# Editing a minibinder against an Ecp2-like protein

The starting design was a helical minibinder of 84 residues that could not be placed reliably on its target, an Ecp2 effector protein-like domain-containing protein from Xylariales. All structures and binding effects described here were computed rather than measured.

Target sequence: MHVIPFIFTAIIALSSGVRSAHYFDTFTGRTSSFCGDTTWQNETSSTAALASDCQKIADQLRQHEKKAFELYGWKEDSTDEYLGLSTVGSCVFGAKVIHNNNALPVIANGDIADIIRDAMSHFEVGGRIGASGSMQCKPDWGDYFSQEIGWRIYTYPS

Starting binder: MTIIEKLAQAESWEELGDKYIEIIFDLNKRIEEAEGSDPELVEALKDQLLFAQVLLSKFYRFFIANGGDEEVFKEAFKKFKESQ

Here is the predicted structure of the unmutated complex.
Amino acid sequence: MHVIPFIFTAIIALSSGVRSAHYFDTFTGRTSSFCGDTTWQNETSSTAALASDCQKIADQLRQHEKKAFELYGWKEDSTDEYLGLSTVGSCVFGAKVIHNNNALPVIANGDIADIIRDAMSHFEVGGRIGASGSMQCKPDWGDYFSQEIGWRIYTYPS
Amino acid sequence: MTIIEKLAQAESWEELGDKYIEIIFDLNKRIEEAEGSDPELVEALKDQLLFAQVLLSKFYRFFIANGGDEEVFKEAFKKFKESQ
């Protein structure tokens, strides 16, 4: 046993008290696409988010396409609430883990920006946009543990 | 053996990655075996699984950032998946 593995072992011990809450961390990954094909549900209404605000999210995220969100804290008994990942003005892009299966799913900036672009192409009406769906997203460290992620484009309060 | 003790056995960065993956498969197996018969144990194992998933993710990024070969993780995953 060498000093370097011991440092990681010590960090593990300090983390053992982490409370179960839904949160994310960001990092720069190897790909701008961790997620596969999504389902689509139209939620556009006269009170939905402004499409211009959602476009700003997509534009900001594309500046760093491989930056990504890793989702933590979901057990199999997780709540239905979405965790807001990015907000501009009236627009929120949120996500949740539907099934936690062995790994922490990752959603890249490129994944989110593509979803926003396609959602607006499908469902934008009168400068407003609302949408949701689900997709399989893989963790940063493997292709074998894809997990089902729910996503939503919405406005506060949701 | 605790997760900490198992990880402390690693003698290289590559072996440490192997131990993380082994722990995740082991926890999933133990959850499956206890499901339906010991709900307190299942909840404790799920808490440990969430903890182990975070640790694997953080270690992976550290390993790659410091020159580690990602094929190490692919090989370890194959080994343990095939041993199931």

Each trial edited the best design so far, called the reference, and was judged against it.

Trial 1. N28→V/E43→L put hydrophobic side chains into binder helices 2 and 3, where the old residues had no assignable contacts. With these edits, predicted binding was comparable to that of the start, which remained the reference. The variant had no settled position either, so there were no contacts to interpret.

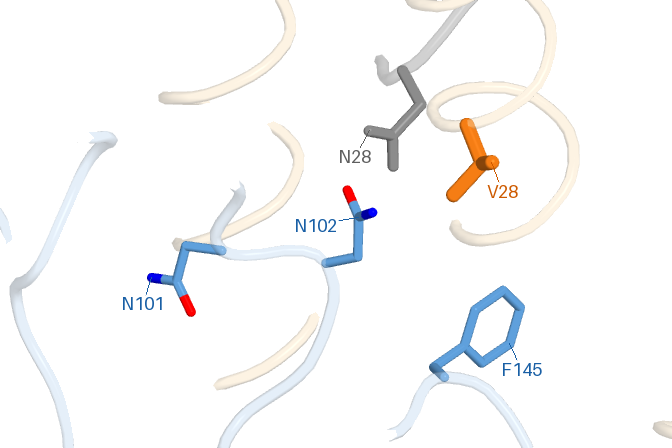
N28→V near target N101, N102 and F145, with the old side chain gray, the new one orange and target residues blue. Dashes in these pictures mark polar contacts in a single prediction; the text follows the consensus of the predictions, so the two can differ.

Trial 2. L50→F/Q53→H/F77→Q changed three residues in helices 3 and 4, again with no known partners. Under these edits, the modelled interface became far stronger, and the variant became the reference. The binder now took a definite position. F50 lay against target L104, and H53 against target N102, A103, W141 and F145. Q77 hydrogen-bonded to the backbone of target W141 and D143. Rings can cover nonpolar loop surfaces and an amide can satisfy exposed backbone, so any of the three may have contributed.

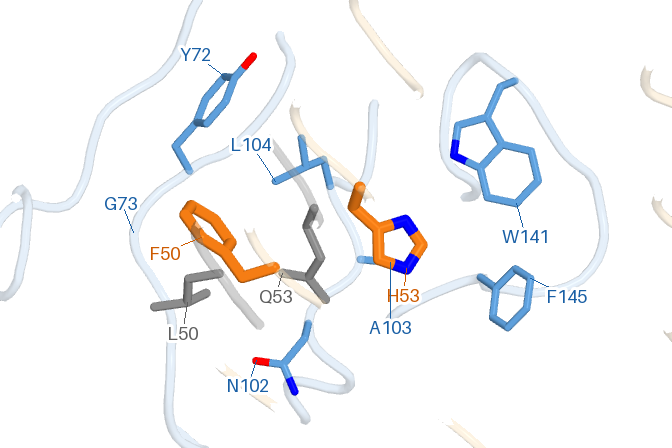
Q53→H and L50→F among target Y72, N102, A103, L104, W141 and F145.

Trial 3. E11→L/F73→D replaced a loop glutamate touching target H2 and a helix 4 phenylalanine touching target W141. According to the prediction, this variant bound far worse than the reference. It could no longer be placed reliably. A charged aspartate may have been costly in surroundings suited to a hydrophobic ring, though the loop edit could share the blame.

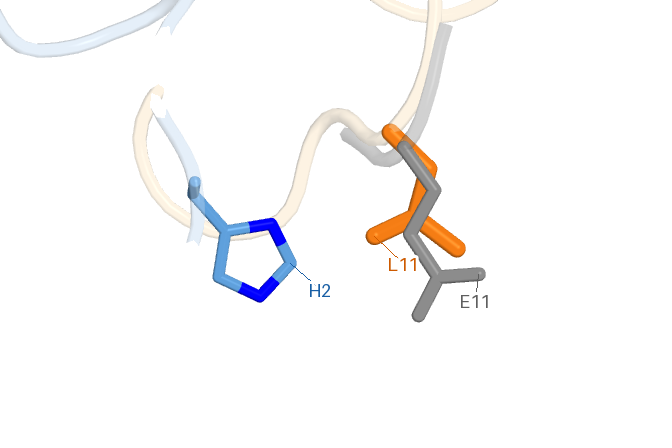
E11→L beside target H2, with the designs superimposed.

Trial 4. F59→L/Q77→Y altered a helix 3 ring resting on target F8 and the glutamine bonded to the backbone of target W141 and D143. The computed consequence was that binding worsened sharply. No dependable binding position remained. Leucine offers less surface than phenylalanine, and tyrosine cannot reproduce an amide's hydrogen bonds, so two separate footholds may have weakened together.

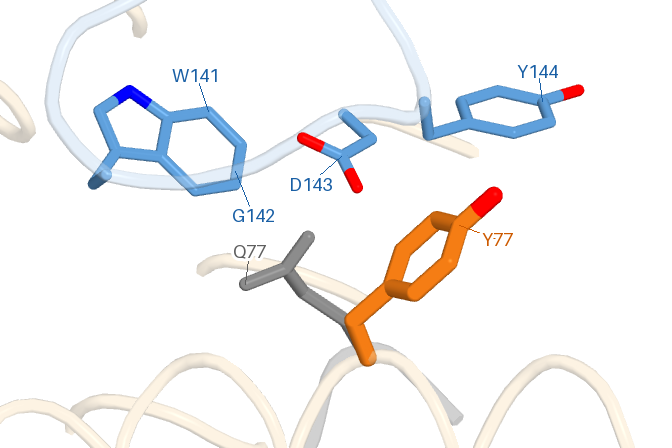
Q77→Y beside target W141, G142, D143 and Y144.

Trial 5. Y60→R/R61→M changed neighbours in helix 3. Y60 had hydrogen-bonded to target R30 and touched target D140 and W141, while R61 had formed salt bridges with target E70 and D140. Once edited, the binder was expected to grip far more loosely. M61 kept a contact with target F27 but neither bridge. R60 paired with target D140, yet sat close to target R30, so repulsion between positive charges probably added to the cost.

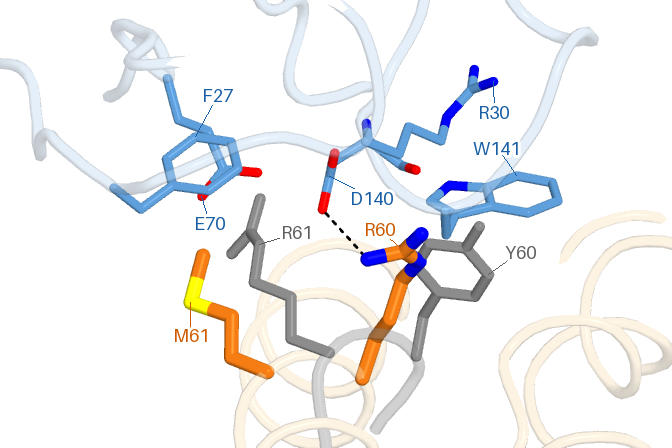
Y60→R and R61→M with target F27, R30, E70, D140 and W141.

Trial 6. E11→D/K58→L/R61→K revisited the contact with target H2 and the bridging arginine, and replaced a helix 3 lysine that paired with target D25 and hydrogen-bonded to target Y72. The set seemed to hurt predicted binding. D11 hydrogen-bonded to target H2 and K61 kept both bridges, but L58 found no lasting partner. Losing the charge pair at 58 was a plausible cause, although binder Y60 and E70 also lost their bonds to target R30.

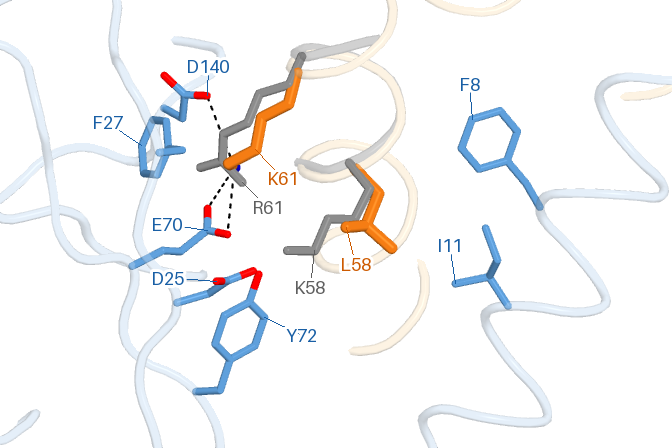
R61→K and K58→L with target D25, F27, E70, Y72 and D140.

Trial 7. K46→R/Q84→L replaced a helix 3 lysine that grazed target N102 and a terminal glutamine with no regular partner. With these edits, predicted binding was better, and both passed into the new reference. R46 rested more fully on target N102, L84 brushed target Y144, and binder Q77 shifted one backbone hydrogen bond from target W141 to Y144. Arginine's broad, flat end may have suited the asparagine, but neither edit was tested alone.

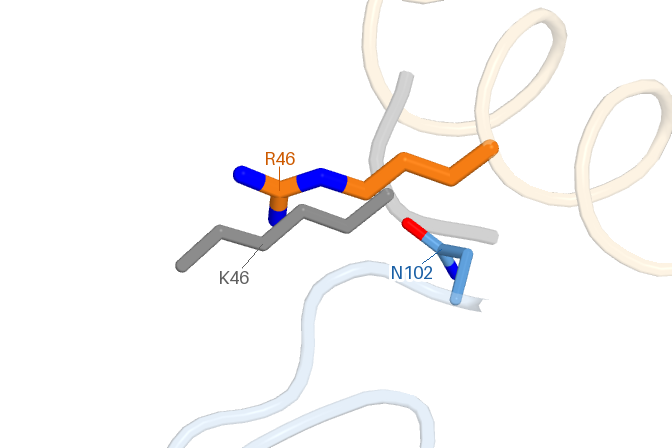
K46→R beside target N102.

Trial 8. F50→Y/R61→H changed the ring lying against target Y72 and L104, and the arginine bridging target E70 and D140. Under these edits, the modelled interface became far weaker. Y50 hydrogen-bonded to the backbone of target G73 but left Y72. H61 hydrogen-bonded to target D140 and made no salt bridges. Short and mostly neutral, histidine probably served that acidic pair poorly.

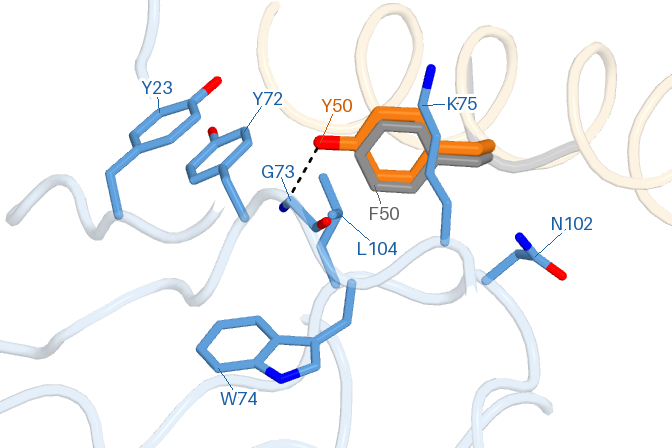
F50→Y near target Y72, G73, K75 and L104, with the designs superimposed.

Trial 9. I24→V/H53→Q/Y60→F shortened a helix 2 residue touching target F145, replaced the histidine spanning target N102 to L104 and F145, and removed the hydroxyl bonded to target R30. According to the prediction, the variant bound worse than the reference. V24 touched target W141 and F145, and F60 stayed against target D140 and W141. Q53 bonded to the backbone of target N102 and L104 but lost F145, suggesting that a ring reaching both loops was more useful.

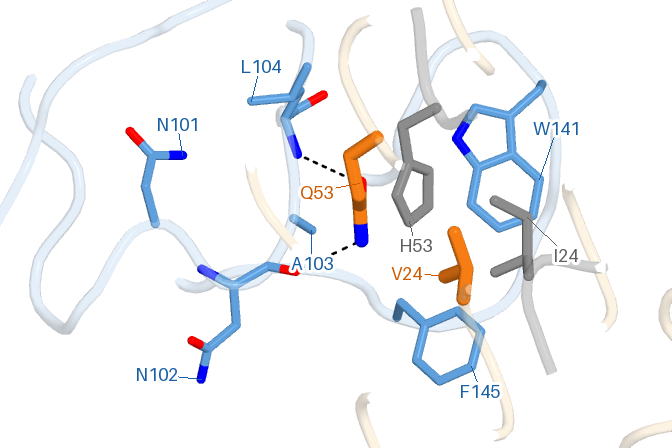
H53→Q and I24→V with target N102, A103, L104, W141 and F145.

Trial 10. F25→K/Y60→F removed the same hydroxyl along with a helix 2 ring nestled against target Y144 and F145. The computed consequence was a large loss of binding. The variant had no trustworthy position on the target. Placing a charged lysine against two aromatic residues was the likelier problem, since the other edit preserved its ring.

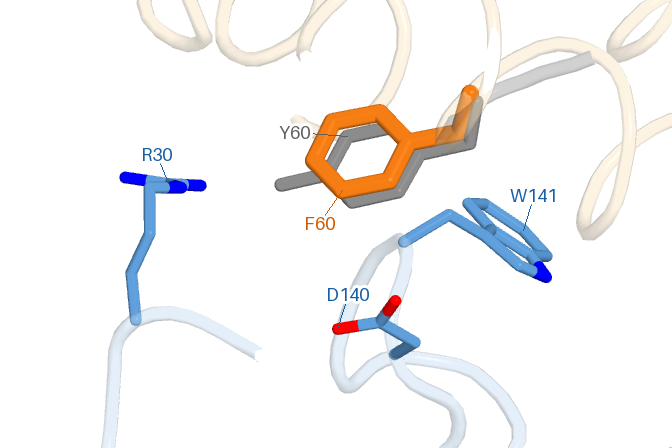
Y60→F near target R30, D140 and W141, with the designs superimposed.

Trial 11. A44→D/L55→G/Y60→F again removed the hydroxyl bonded to target R30, and changed two helix 3 residues that lacked steady partners. Once edited, the binder was expected to grip more tightly, and it became the reference. D44 made no lasting contact, G55 just reached target I12, and F60 lay on target D140 and W141. Binder H53 gained a backbone hydrogen bond to target N102 and contact with W141. The helix may have settled differently, but the contacts did not single out a cause.

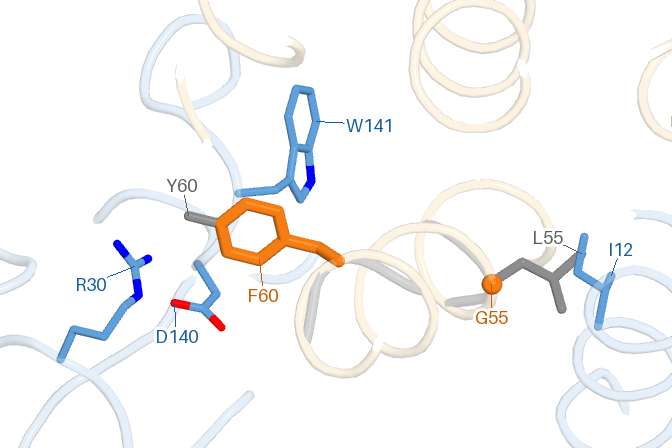
Y60→F and L55→G near target I12, R30, D140 and W141, with the designs superimposed.

Trial 12. E11→M/F60→R replaced the glutamate, now skimming target M1, and the ring on target D140 and W141. The pair seemed to hurt predicted binding badly. M11 had no stable partner, and binder I4 and W13 lost contacts with the target's N-terminal helix. R60 again bridged to target D140 while crowding target R30. As in trial 5, the nearby positive charge may have outweighed the new bridge.

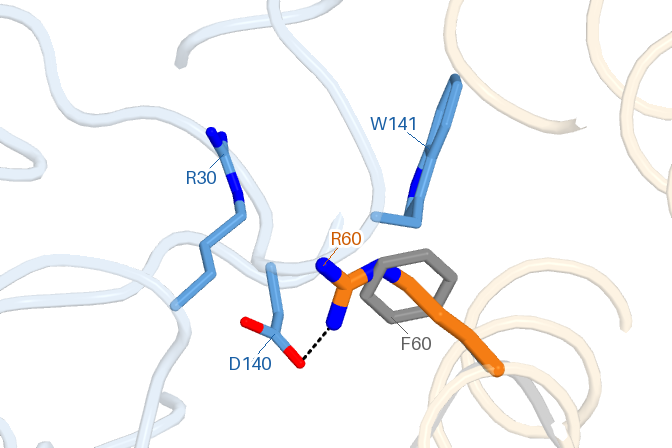
F60→R with target R30, D140 and W141.

Trial 13. I24→L/D47→E/E70→K changed the isoleucine on target F145, an aspartate without a steady partner, and the binder's own E70 in helix 4, which paired with target R30. With these edits, predicted binding was far poorer. L24 added contact with target W141 and E47 formed a salt bridge with target R19, but K70 held nothing. Reversing the charge opposite target R30 probably cost more than those additions returned.

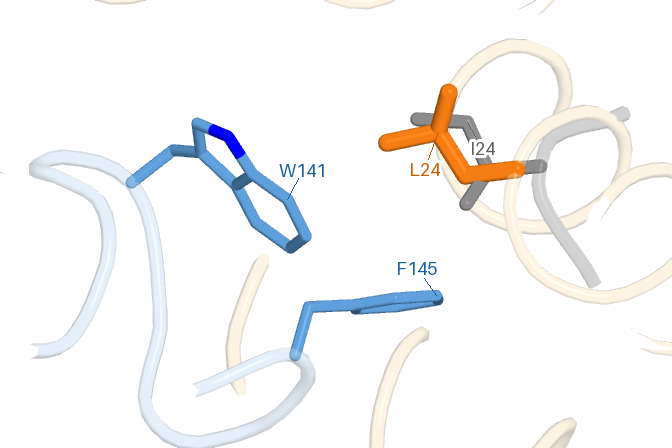
I24→L beside target W141 and F145.

Trial 14. R46→Y/F59→L/Q77→Y replaced the arginine hydrogen-bonded to target N102, the ring on target F8, and the glutamine bonded to the backbone of target D143 and Y144. Under these edits, the modelled interface became much weaker. Y46 touched target E76 instead, L59 lost its hold, and Y77 leaned on target Y144 and F145 without the backbone bonds. This supported the reading of trial 4, although the edits at 59 and 77 remained unseparated.

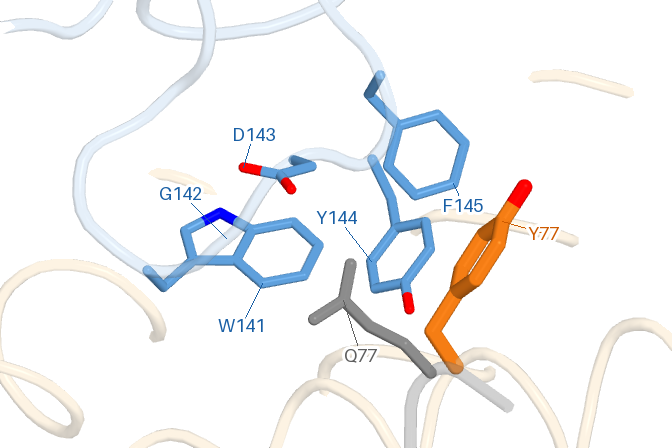
Q77→Y alongside target W141 through F145.

Trial 15. E32→K/K78→D reversed two charges, in helices 2 and 4, neither in regular contact with the target. According to the prediction, the variant bound better, and it became the reference. The new residues also stayed off the interface. Elsewhere, binder Q77 gained a hydrogen bond to target D143, while binder H53 and F73 lost contact with target W141. The contacts did not explain the gain, which may have been indirect.

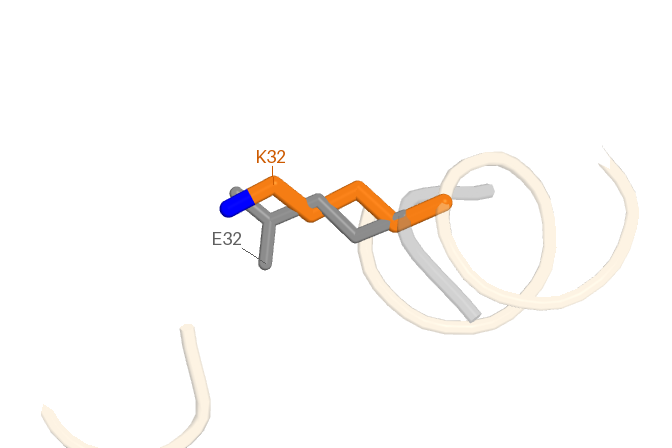
E32→K, with no target residue near enough to draw.

Trial 16. H53→M/L56→I/F60→Y changed the histidine between the two target loops, a helix 3 leucine on target W141, and the ring on target D140 and W141. The computed consequence was that binding worsened greatly. I56 and Y60 kept their predecessors' partners, but M53 lost target N102, and binder Q77 lost two hydrogen bonds. Flexible methionine may have organised the loops less well than histidine, or branched isoleucine may have fitted the helix poorly.

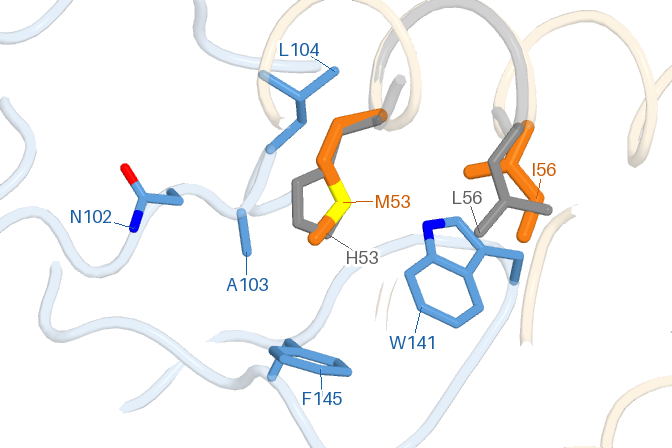
H53→M and L56→I with target N102, A103, L104, W141 and F145.

Trial 17. K58→N/R61→N replaced the two basic residues that formed salt bridges with target D25, E70 and D140. Once edited, the binder was expected to grip far more loosely than the reference. It no longer adopted a reliable position. Asparagine lacks both the charge and the reach of the old side chains, which probably left all three acids without their binder partners.

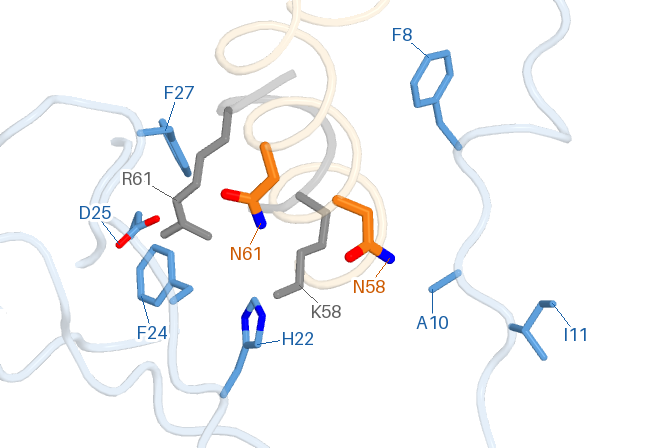
R61→N and K58→N near target F8, I11, D25 and F27.

The best design came from trial 15 and carried the edits of trials 2, 7, 11 and 15: E32→K/A44→D/K46→R/L50→F/Q53→H/L55→G/Y60→F/F77→Q/K78→D/Q84→L. It was predicted to bind far better than the start, with a confidently modelled interface.

Final binder: MTIIEKLAQAESWEELGDKYIEIIFDLNKRIKEAEGSDPELVEDLRDQLFFAHVGLSKFFRFFIANGGDEEVFKEAQDKFKESL

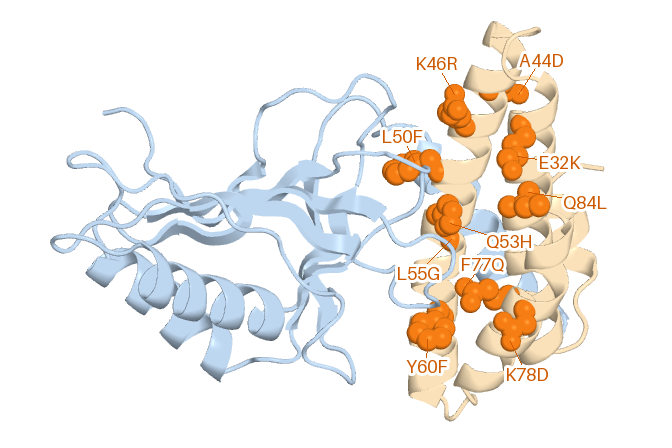
The final complex, with the target pale blue, the binder pale orange and side chains that differ from the start as orange spheres.

The predictions favored a binder whose helix 3 carried most of the interface. Long, positive side chains at 58 and 61 met target D25, E70 and D140, while glutamate at binder 70 answered target R30. Rings suited the surfaces around them: binder F50 on target Y72 and L104, H53 between target N102 and F145, and F60 on target W141. On the flanks, binder F25 covered target Y144 and F145, R46 met target N102, and W13 and F59 lay on target F8. Glutamine at 77 supplied an amide for the backbone of target D143 and Y144.

The predictions disfavored variants that neutralised binder 58 or 61, put a positive charge at 60 or 70 near target R30, replaced the rings at 25 or 73 with charges, or placed an aromatic residue at 77. Because edits always came in groups, each preference remains an inference. Overall, the predictions favored preserving these matched charges and rings over trading them for a new hydrogen bond or salt bridge.